Reading the interface of a minibinder for a BFN domain-containing protein

The target is a BFN domain-containing protein from the Terrabacteria group, possibly a single domain of it: MGYHLRGLLLPAGVALSTDLPVVTLNQGIRLIPLTEDVLDALPAAPTGDLETKTLTHLTAPLAALITHLSQADRVAYVEAEYFGGTGTQVAAVWDGGRLIWGPEQGKLGPINHALRLLGVRRVPGQDEFERAGLNRYRHLEDWLE

The starting binder has 74 residues: MSEEITKEELKLALELSASMIEEYGITKEELIAALREIRDNGEGTFKRPFYYYGFDEEETYNLVSKFLNWLDSQ

Predicted starting complex, target first:
Amino acid sequence: MGYHLRGLLLPAGVALSTDLPVVTLNQGIRLIPLTEDVLDALPAAPTGDLETKTLTHLTAPLAALITHLSQADRVAYVEAEYFGGTGTQVAAVWDGGRLIWGPEQGKLGPINHALRLLGVRRVPGQDEFERAGLNRYRHLEDWLE
Amino acid sequence: MSEEITKEELKLALELSASMIEEYGITKEELIAALREIRDNGEGTFKRPFYYYGFDEEETYNLVSKFLNWLDSQ
Repeated sequence: MGYHLRGLLLPAGVALSTDLPVVTLNQGIRLIPLTEDVLDALPAAPTGDLETKTLTHLTAPLAALITHLSQADRVAYVEAEYFGGTGTQVAAVWDGGRLIWGPEQGKLGPINHALRLLGVRRVPGQDEFERAGLNRYRHLEDWLE
Repeated sequence: MSEEITKEELKLALELSASMIEEYGITKEELIAALREIRDNGEGTFKRPFYYYGFDEEETYNLVSKFLNWLDSQ
């Protein structure tokens, strides 16, 4: 069995006007699942000078989207890819068009840290990942059904 | 023989255990007790972290049972 996620996470209370699919999670957190169809639909953008070496999927259109969305409040980029316990996750957080934390890679922890920076708090028995509801689906495409 | 843990499964169980100890700030003893809860009761709060590693419930139970059996044999 596997787990595959690539997306943007946004904090509660952010007014969001976009043509992209937005999923409301728990605690008011929003997810923009970055399927290939979503990525292909992004407007063209000039290549900037600011790049992160760990985020190989960070295209110029995606970087422009993150920069734009992060002007209102923090935006997290997250990746997770696992199959039968093998795999890793990556997370990074922007505010005001600037990378404020990460990118960080690890078997566990980076996505929890990003969620804490978006205001998610764990409770006994549920870490930030589960509190936000990222366990709702295992496959990226399932978020857009 | 019976259900013995493979070298690959043992490496995975040890890596997952280390990651859970670090992320949740628990002791090895607390982790082992949580794994026993999964094996003995079929439920437990620590079943859900395996979801993050792409396991289903059957895969979780199988790895946990093999790992605990290996630990008991040491």

The site combines a glycine loop (target G84 and G85), hydrophobic side chains (target Y82, L108 and F129) and charged ones (target K107, R122, D127, E130 and R138). The binder meets it mainly with helix 1, helix 3 and the loop after helix 3. Every structure and outcome here is a model's prediction, with no experiment behind it. Each variant is built on the running best and compared with it, beginning with the starting design.

What happens with F55→R, in the binder loop after helix 3?

Result: Computed binding goes down. F55 lies against target G84 and G85 and makes a backbone hydrogen bond to target R138. With arginine, the binder cannot be placed reliably. A flexible, charged chain may cover the glycines poorly, and target R138 may repel it.

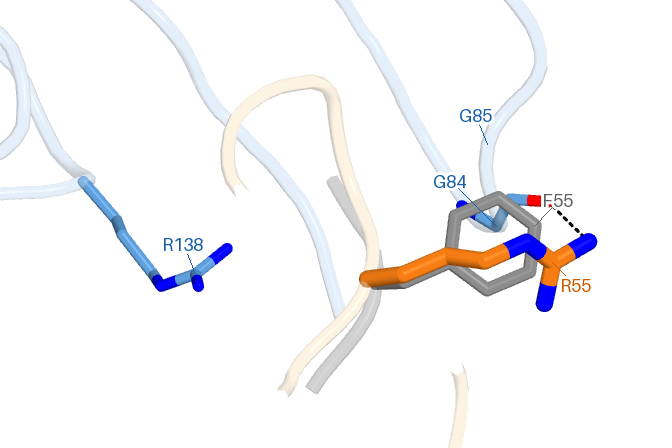
F55→R beside target G84, G85 and R138, with the old side chain gray, the new one orange and target residues blue. Each close-up shows one of several predicted models, with close polar atoms joined by dashes; the discussion ignores those that don't recur across predictions.

How does the binder respond to Y53→Q/F55→G/E59→R, spanning helix 3, the loop and helix 4?

Result: Computed binding falls steeply, and no dependable pose emerges. The swaps remove the Y53 ring from target Y82, K107 and L108, the F55 ring from the glycine loop, and the glutamate that hydrogen-bonds to the backbone of target M1. Losing so much aromatic surface is a plausible cause, but no single swap can be blamed.

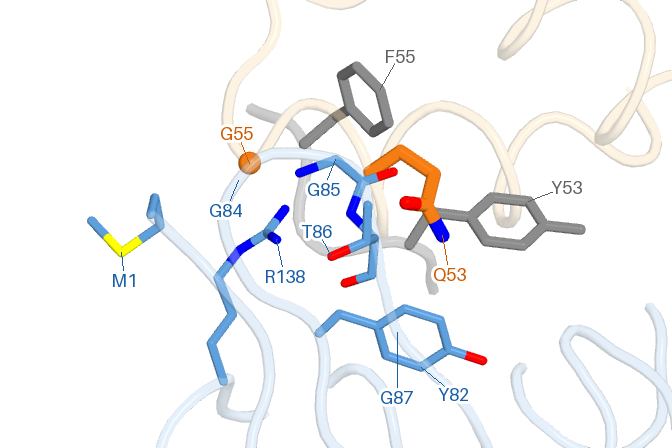
Y53→Q and F55→G among target M1, Y82, G84, G85 and R138.

What does L16→W do in helix 1?

Result: Computed binding goes up. Leucine only grazes target G85 and K107. Tryptophan rests against target Y82, K107 and L108 and hydrogen-bonds to the backbone of G85. Its broad ring, with an NH donor on one edge, seems to suit a greasy patch bordered by exposed backbone. Some contacts are traded away, including the backbone bond from binder Y53 to target G85. This variant becomes the running best.

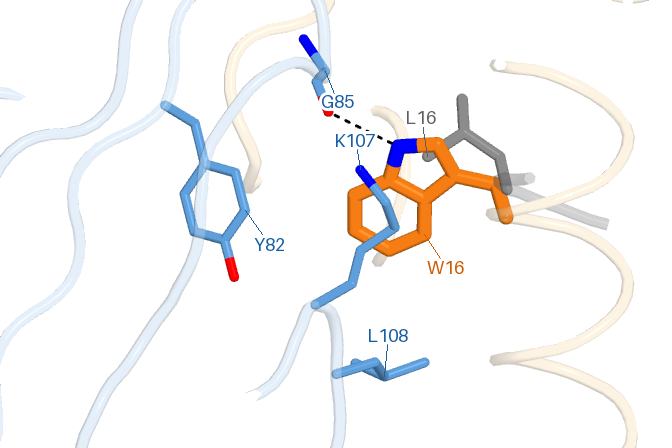
L16→W with target Y82, G85, K107 and L108.

Where does W16→T/E23→Y/Y52→A, across helices 1 and 3, take the design?

Result: Computed binding drops sharply, and the binder's position becomes uncertain. Besides the tryptophan, the variant gives up E23, which forms salt bridges with target R116 and R122 and a hydrogen bond to N112. It also gives up Y52, which contacts target F129, E130 and N135. Any of these losses could matter, and the running best keeps all three residues.

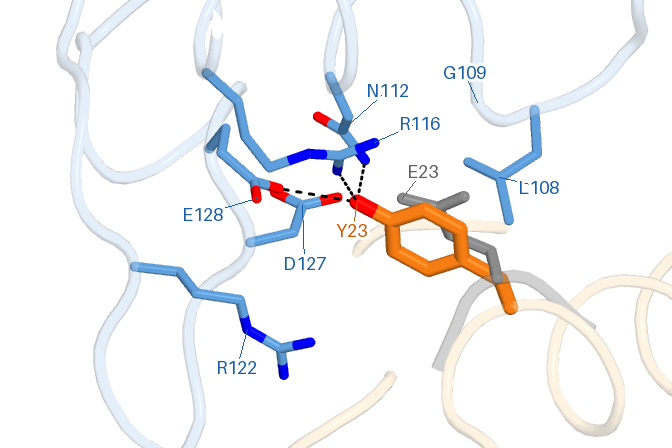
E23→Y near target L108, N112, R116, R122, D127 and E128.

What comes of R48→Q/Y52→M/F55→N, in helix 3 and the following loop?

Result: Computed binding rises, and the pose shifts. R48 had paired with target E130, whereas Q48 hydrogen-bonds to target Q89, N112 and D127 and lies against L108 and F129. Binder K47 takes over the salt bridge to E130. M52 leaves the tyrosine's polar partners and settles among target Y3, Y82 and F129. N55 hydrogen-bonds to the backbone of target G2 and G84, while keeping the backbone bond to R138.

The chemistry looks well matched, since amides can both donate and accept hydrogen bonds and methionine can bend between rings. The gain belongs to the set, however, and all three swaps pass into the running best.

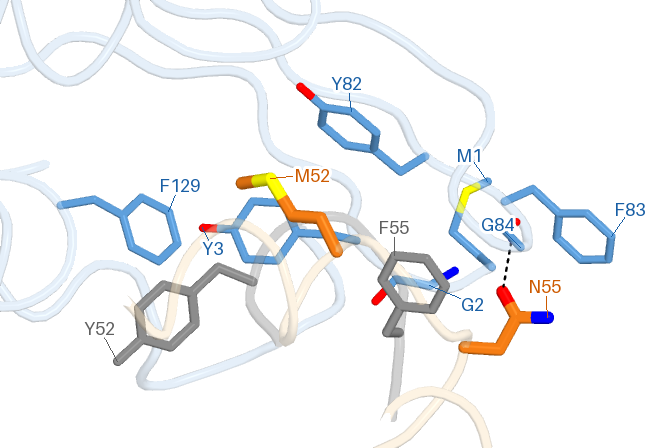
Y52→M and F55→N near target G2, Y3, Y82, G84 and F129, with the old binder overlaid on the new pose.

What follows from E57→R in helix 4?

Result: There is a large fall in computed binding. E57 only brushes target R138, and arginine finds no lasting partner, while binder N55 loses its packing against target G2. The contacts hardly explain so large an effect. Turning a negative charge positive near R138 may be unfavorable even without close contact.

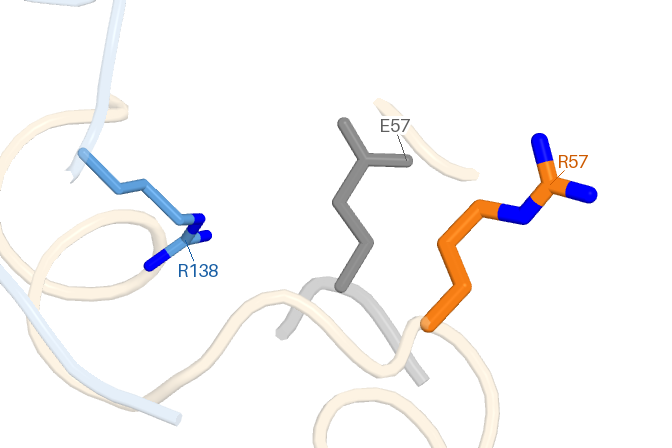
E57→R near target R138.

How does Q48→Y/M52→F/Y53→V fare in helix 3?

Result: Computed binding goes far down. Y48 lies against target E130, and the glutamine's hydrogen bonds are gone. F52 retains the methionine's aromatic neighbors and adds target L108, while V53 preserves the backbone bond to target G85. Binder E15 and S19 lose their packing on target K107 and L108. Position 48 shows the clearest local loss, though the three effects cannot be separated.

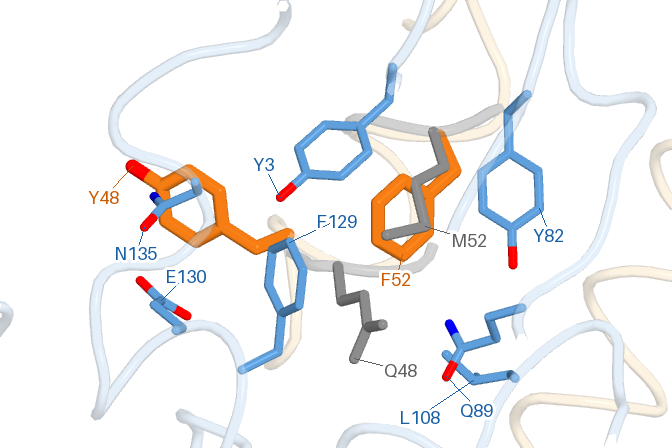
M52→F and Q48→Y among target Y3, Y82, Q89, L108, F129, E130 and N135.

What if N55→F returns the loop position to its starting residue?

Result: Computed binding declines markedly. Phenylalanine keeps the backbone bond to target R138 but cannot make the amide's bonds to target G2 and G84. The salt bridge from binder K47 to target E130 also disappears. This single swap shows that asparagine matters in the present design, probably because it satisfies exposed target backbone.

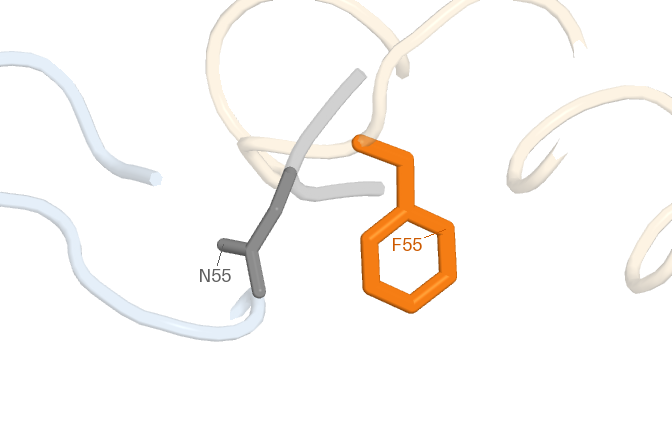
N55→F, with the old binder overlaid on the new pose and no target residue near enough to draw.

What is the effect of K47→Y in helix 3?

Result: The swap sends computed binding down a long way. Lysine packs against target E130 and pairs with its charge, while tyrosine makes only glancing contact with target G125 and E130. Binder N55 also loses its bond to target G2. A long, positive side chain appears to suit this acidic spot better than a neutral ring.

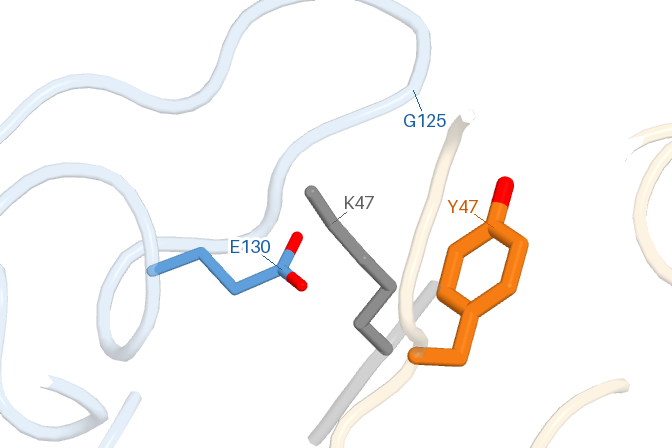
K47→Y beside target G125 and E130.

What does Y24→F change in helix 1?

Result: Computed binding is much lower. The ring still touches target R122 and D127, but the hydrogen bond to D127 and the packing against target L108 are lost. Binder G54 and N55 shed contacts too. Since the residues differ only by a hydroxyl, that group likely anchors the ring to the aspartate.

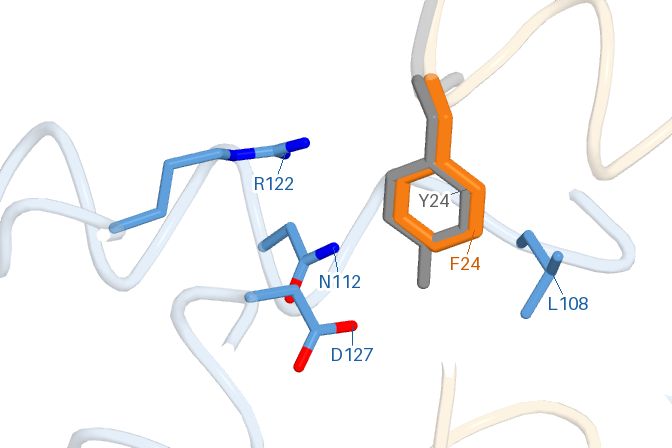
Y24→F with target L108, N112, R122 and D127.

How about M20→Q, also in helix 1?

Result: Computed binding goes down heavily, leaving no trustworthy pose. M20 makes only slight contact with target L108, so direct contacts do not account for this. Methionine may support the binder's own hydrophobic packing, which a polar amide could disturb.

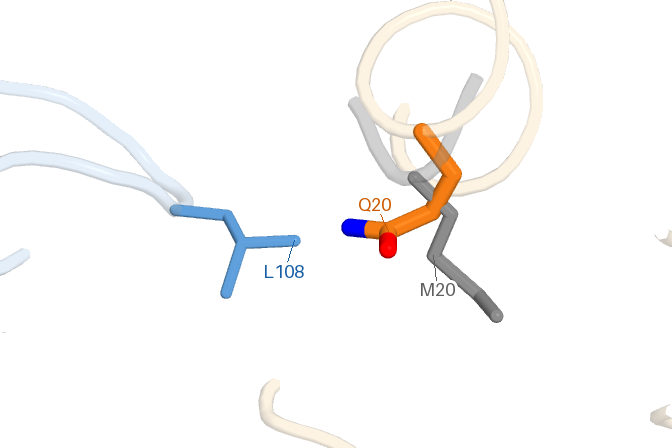
M20→Q near target L108, with the variant overlaid on the earlier design's pose.

What happens when helix 3 receives Y51→L?

Result: Computed binding moves up. Tyrosine lies against target N135, whereas leucine contacts target Y3, F129, N135 and R138, and both make a backbone bond to R138. The compact, branched side chain seems to fit more closely beside the target's rings. Binder K47 loses its salt bridge but stays against target E130, so that charge pair is evidently not essential. L51 joins the running best.

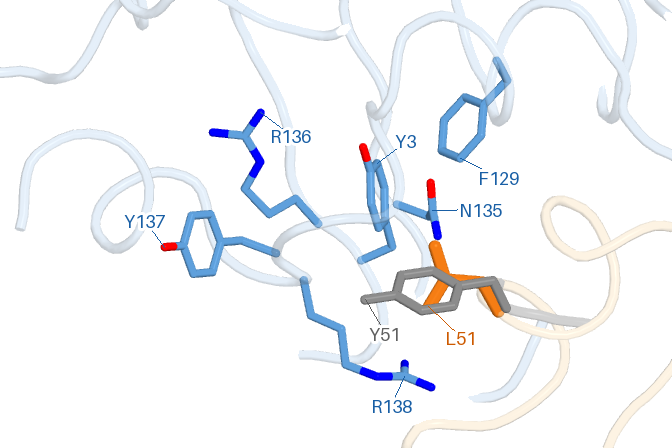
Y51→L among target Y3, F129, N135 and R138.

How does the design take W16→L/Q48→R/N55→M, across helix 1, helix 3 and the loop?

Result: Computed binding drops a great deal, and the pose moves. L16 keeps only target K107 from the tryptophan's partners. R48 returns to target E130, abandoning the glutamine's network. M55 covers target G84 and G85 without the asparagine's hydrogen bonds. Binder Y53 regains packing on target Y82 and L108, apparently too little to compensate. The cost cannot be divided among the swaps.

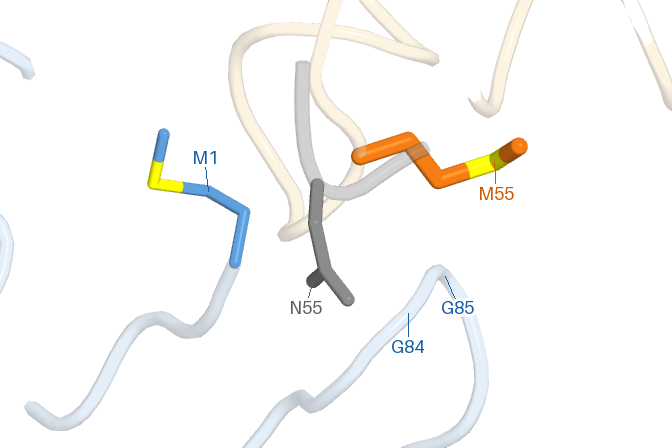
N55→M near target M1, G84 and G85, with the old binder overlaid on the new pose.

What does W16→L do alone?

Result: Again, computed binding goes down sharply. Leucine holds no persistent contact where tryptophan spans target Y82, K107 and L108 and bonds to G85. The backbone bond between binder M52 and target G85 is lost as well. Hydrophobicity alone seems insufficient here: the position probably needs the ring's reach, its NH group or both.

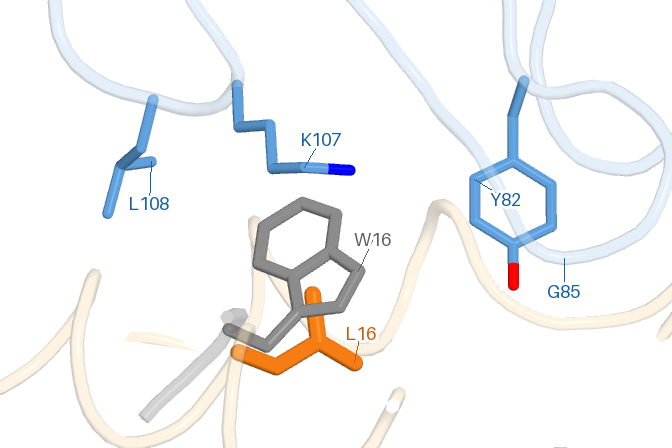
W16→L with target Y82, G85, K107 and L108.

What about Q48→F in helix 3?

Result: Computed binding suffers a large drop. Phenylalanine finds packing against target Y3, F129, E130 and N135, but cannot replace the hydrogen bonds to target Q89, N112 and D127. The salt bridge from binder E15 to target K107 also breaks. Together with the tyrosine and arginine variants, this suggests that the spot favors a neutral amide able to fit among several polar partners.

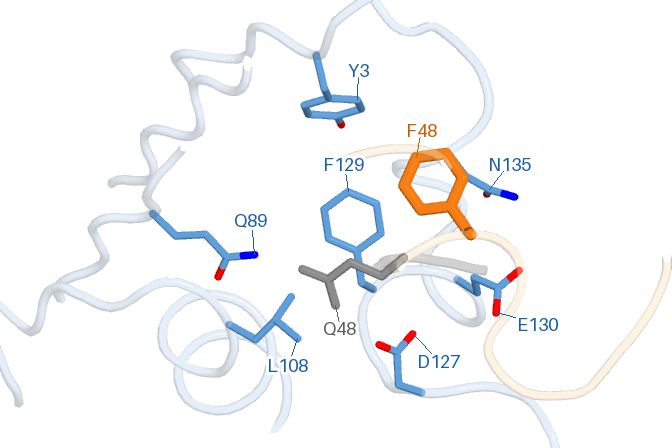
Q48→F among target Y3, Q89, L108, D127, F129, E130 and N135.

What does D56→E bring to the loop before helix 4?

Result: Computed binding stays about level. Both acids only skim target R138, so the extra length seems to matter little when the charge is kept. The running best retains D56.

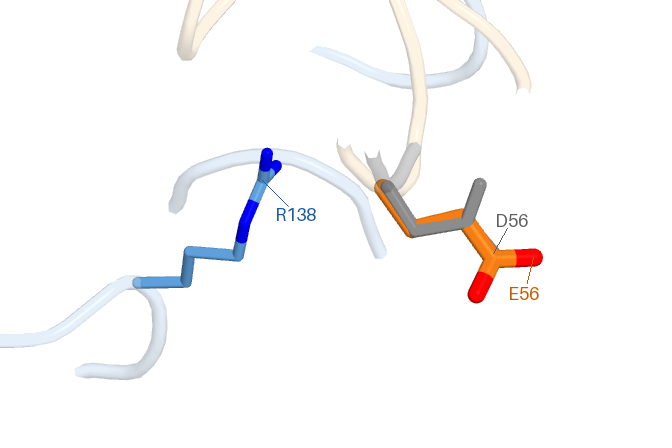
D56→E near target R138.

The best design overall is the one completed by Y51→L, carrying L16→W/R48→Q/Y51→L/Y52→M/F55→N. Its computed binding is far above that of the start, and its interface is predicted with confidence.

Its sequence is: MSEEITKEELKLALEWSASMIEEYGITKEELIAALREIRDNGEGTFKQPFLMYGNDEEETYNLVSKFLNWLDSQ

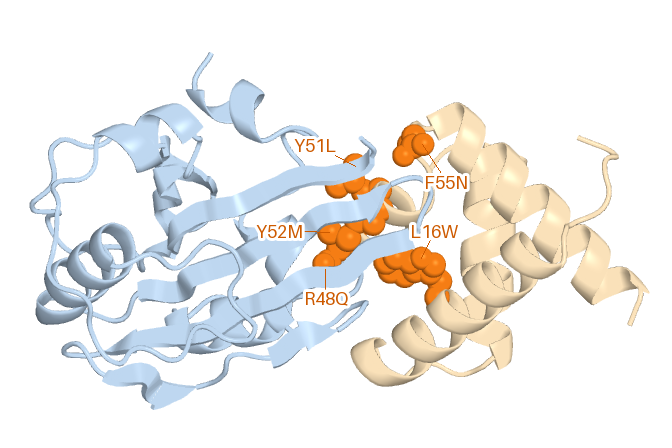
The final complex, with the target pale blue, the binder pale orange and side chains that differ from the start shown as orange spheres.

For this target, the predictions favor close hydrophobic packing combined with well-placed hydrogen bonds. On binder helix 1, they favor tryptophan at 16, spanning target Y82, K107 and L108 and bonding to G85, and tyrosine at 24, with its hydroxyl on target D127. Binder E15 and E23 complement target K107 and the R116 and R122 pair, though neither was changed alone.

On helix 3 and its loop, the predictions favor lysine at 47 beside target E130, glutamine at 48 among target Q89, N112 and D127, and leucine at 51 against target Y3 and F129. Methionine at 52 fits the same aromatic patch, although its contribution was never isolated. Asparagine is preferred at 55, facing the backbone of target G2 and G84.

The predictions argue against rings that displace the polar side chains at binder 47, 48 or 55, a smaller residue at 16, loss of the hydroxyl at 24, and arginine at 55 or 57 near target R138. They also favor keeping methionine at 20 over a polar replacement, even though it scarcely meets the target.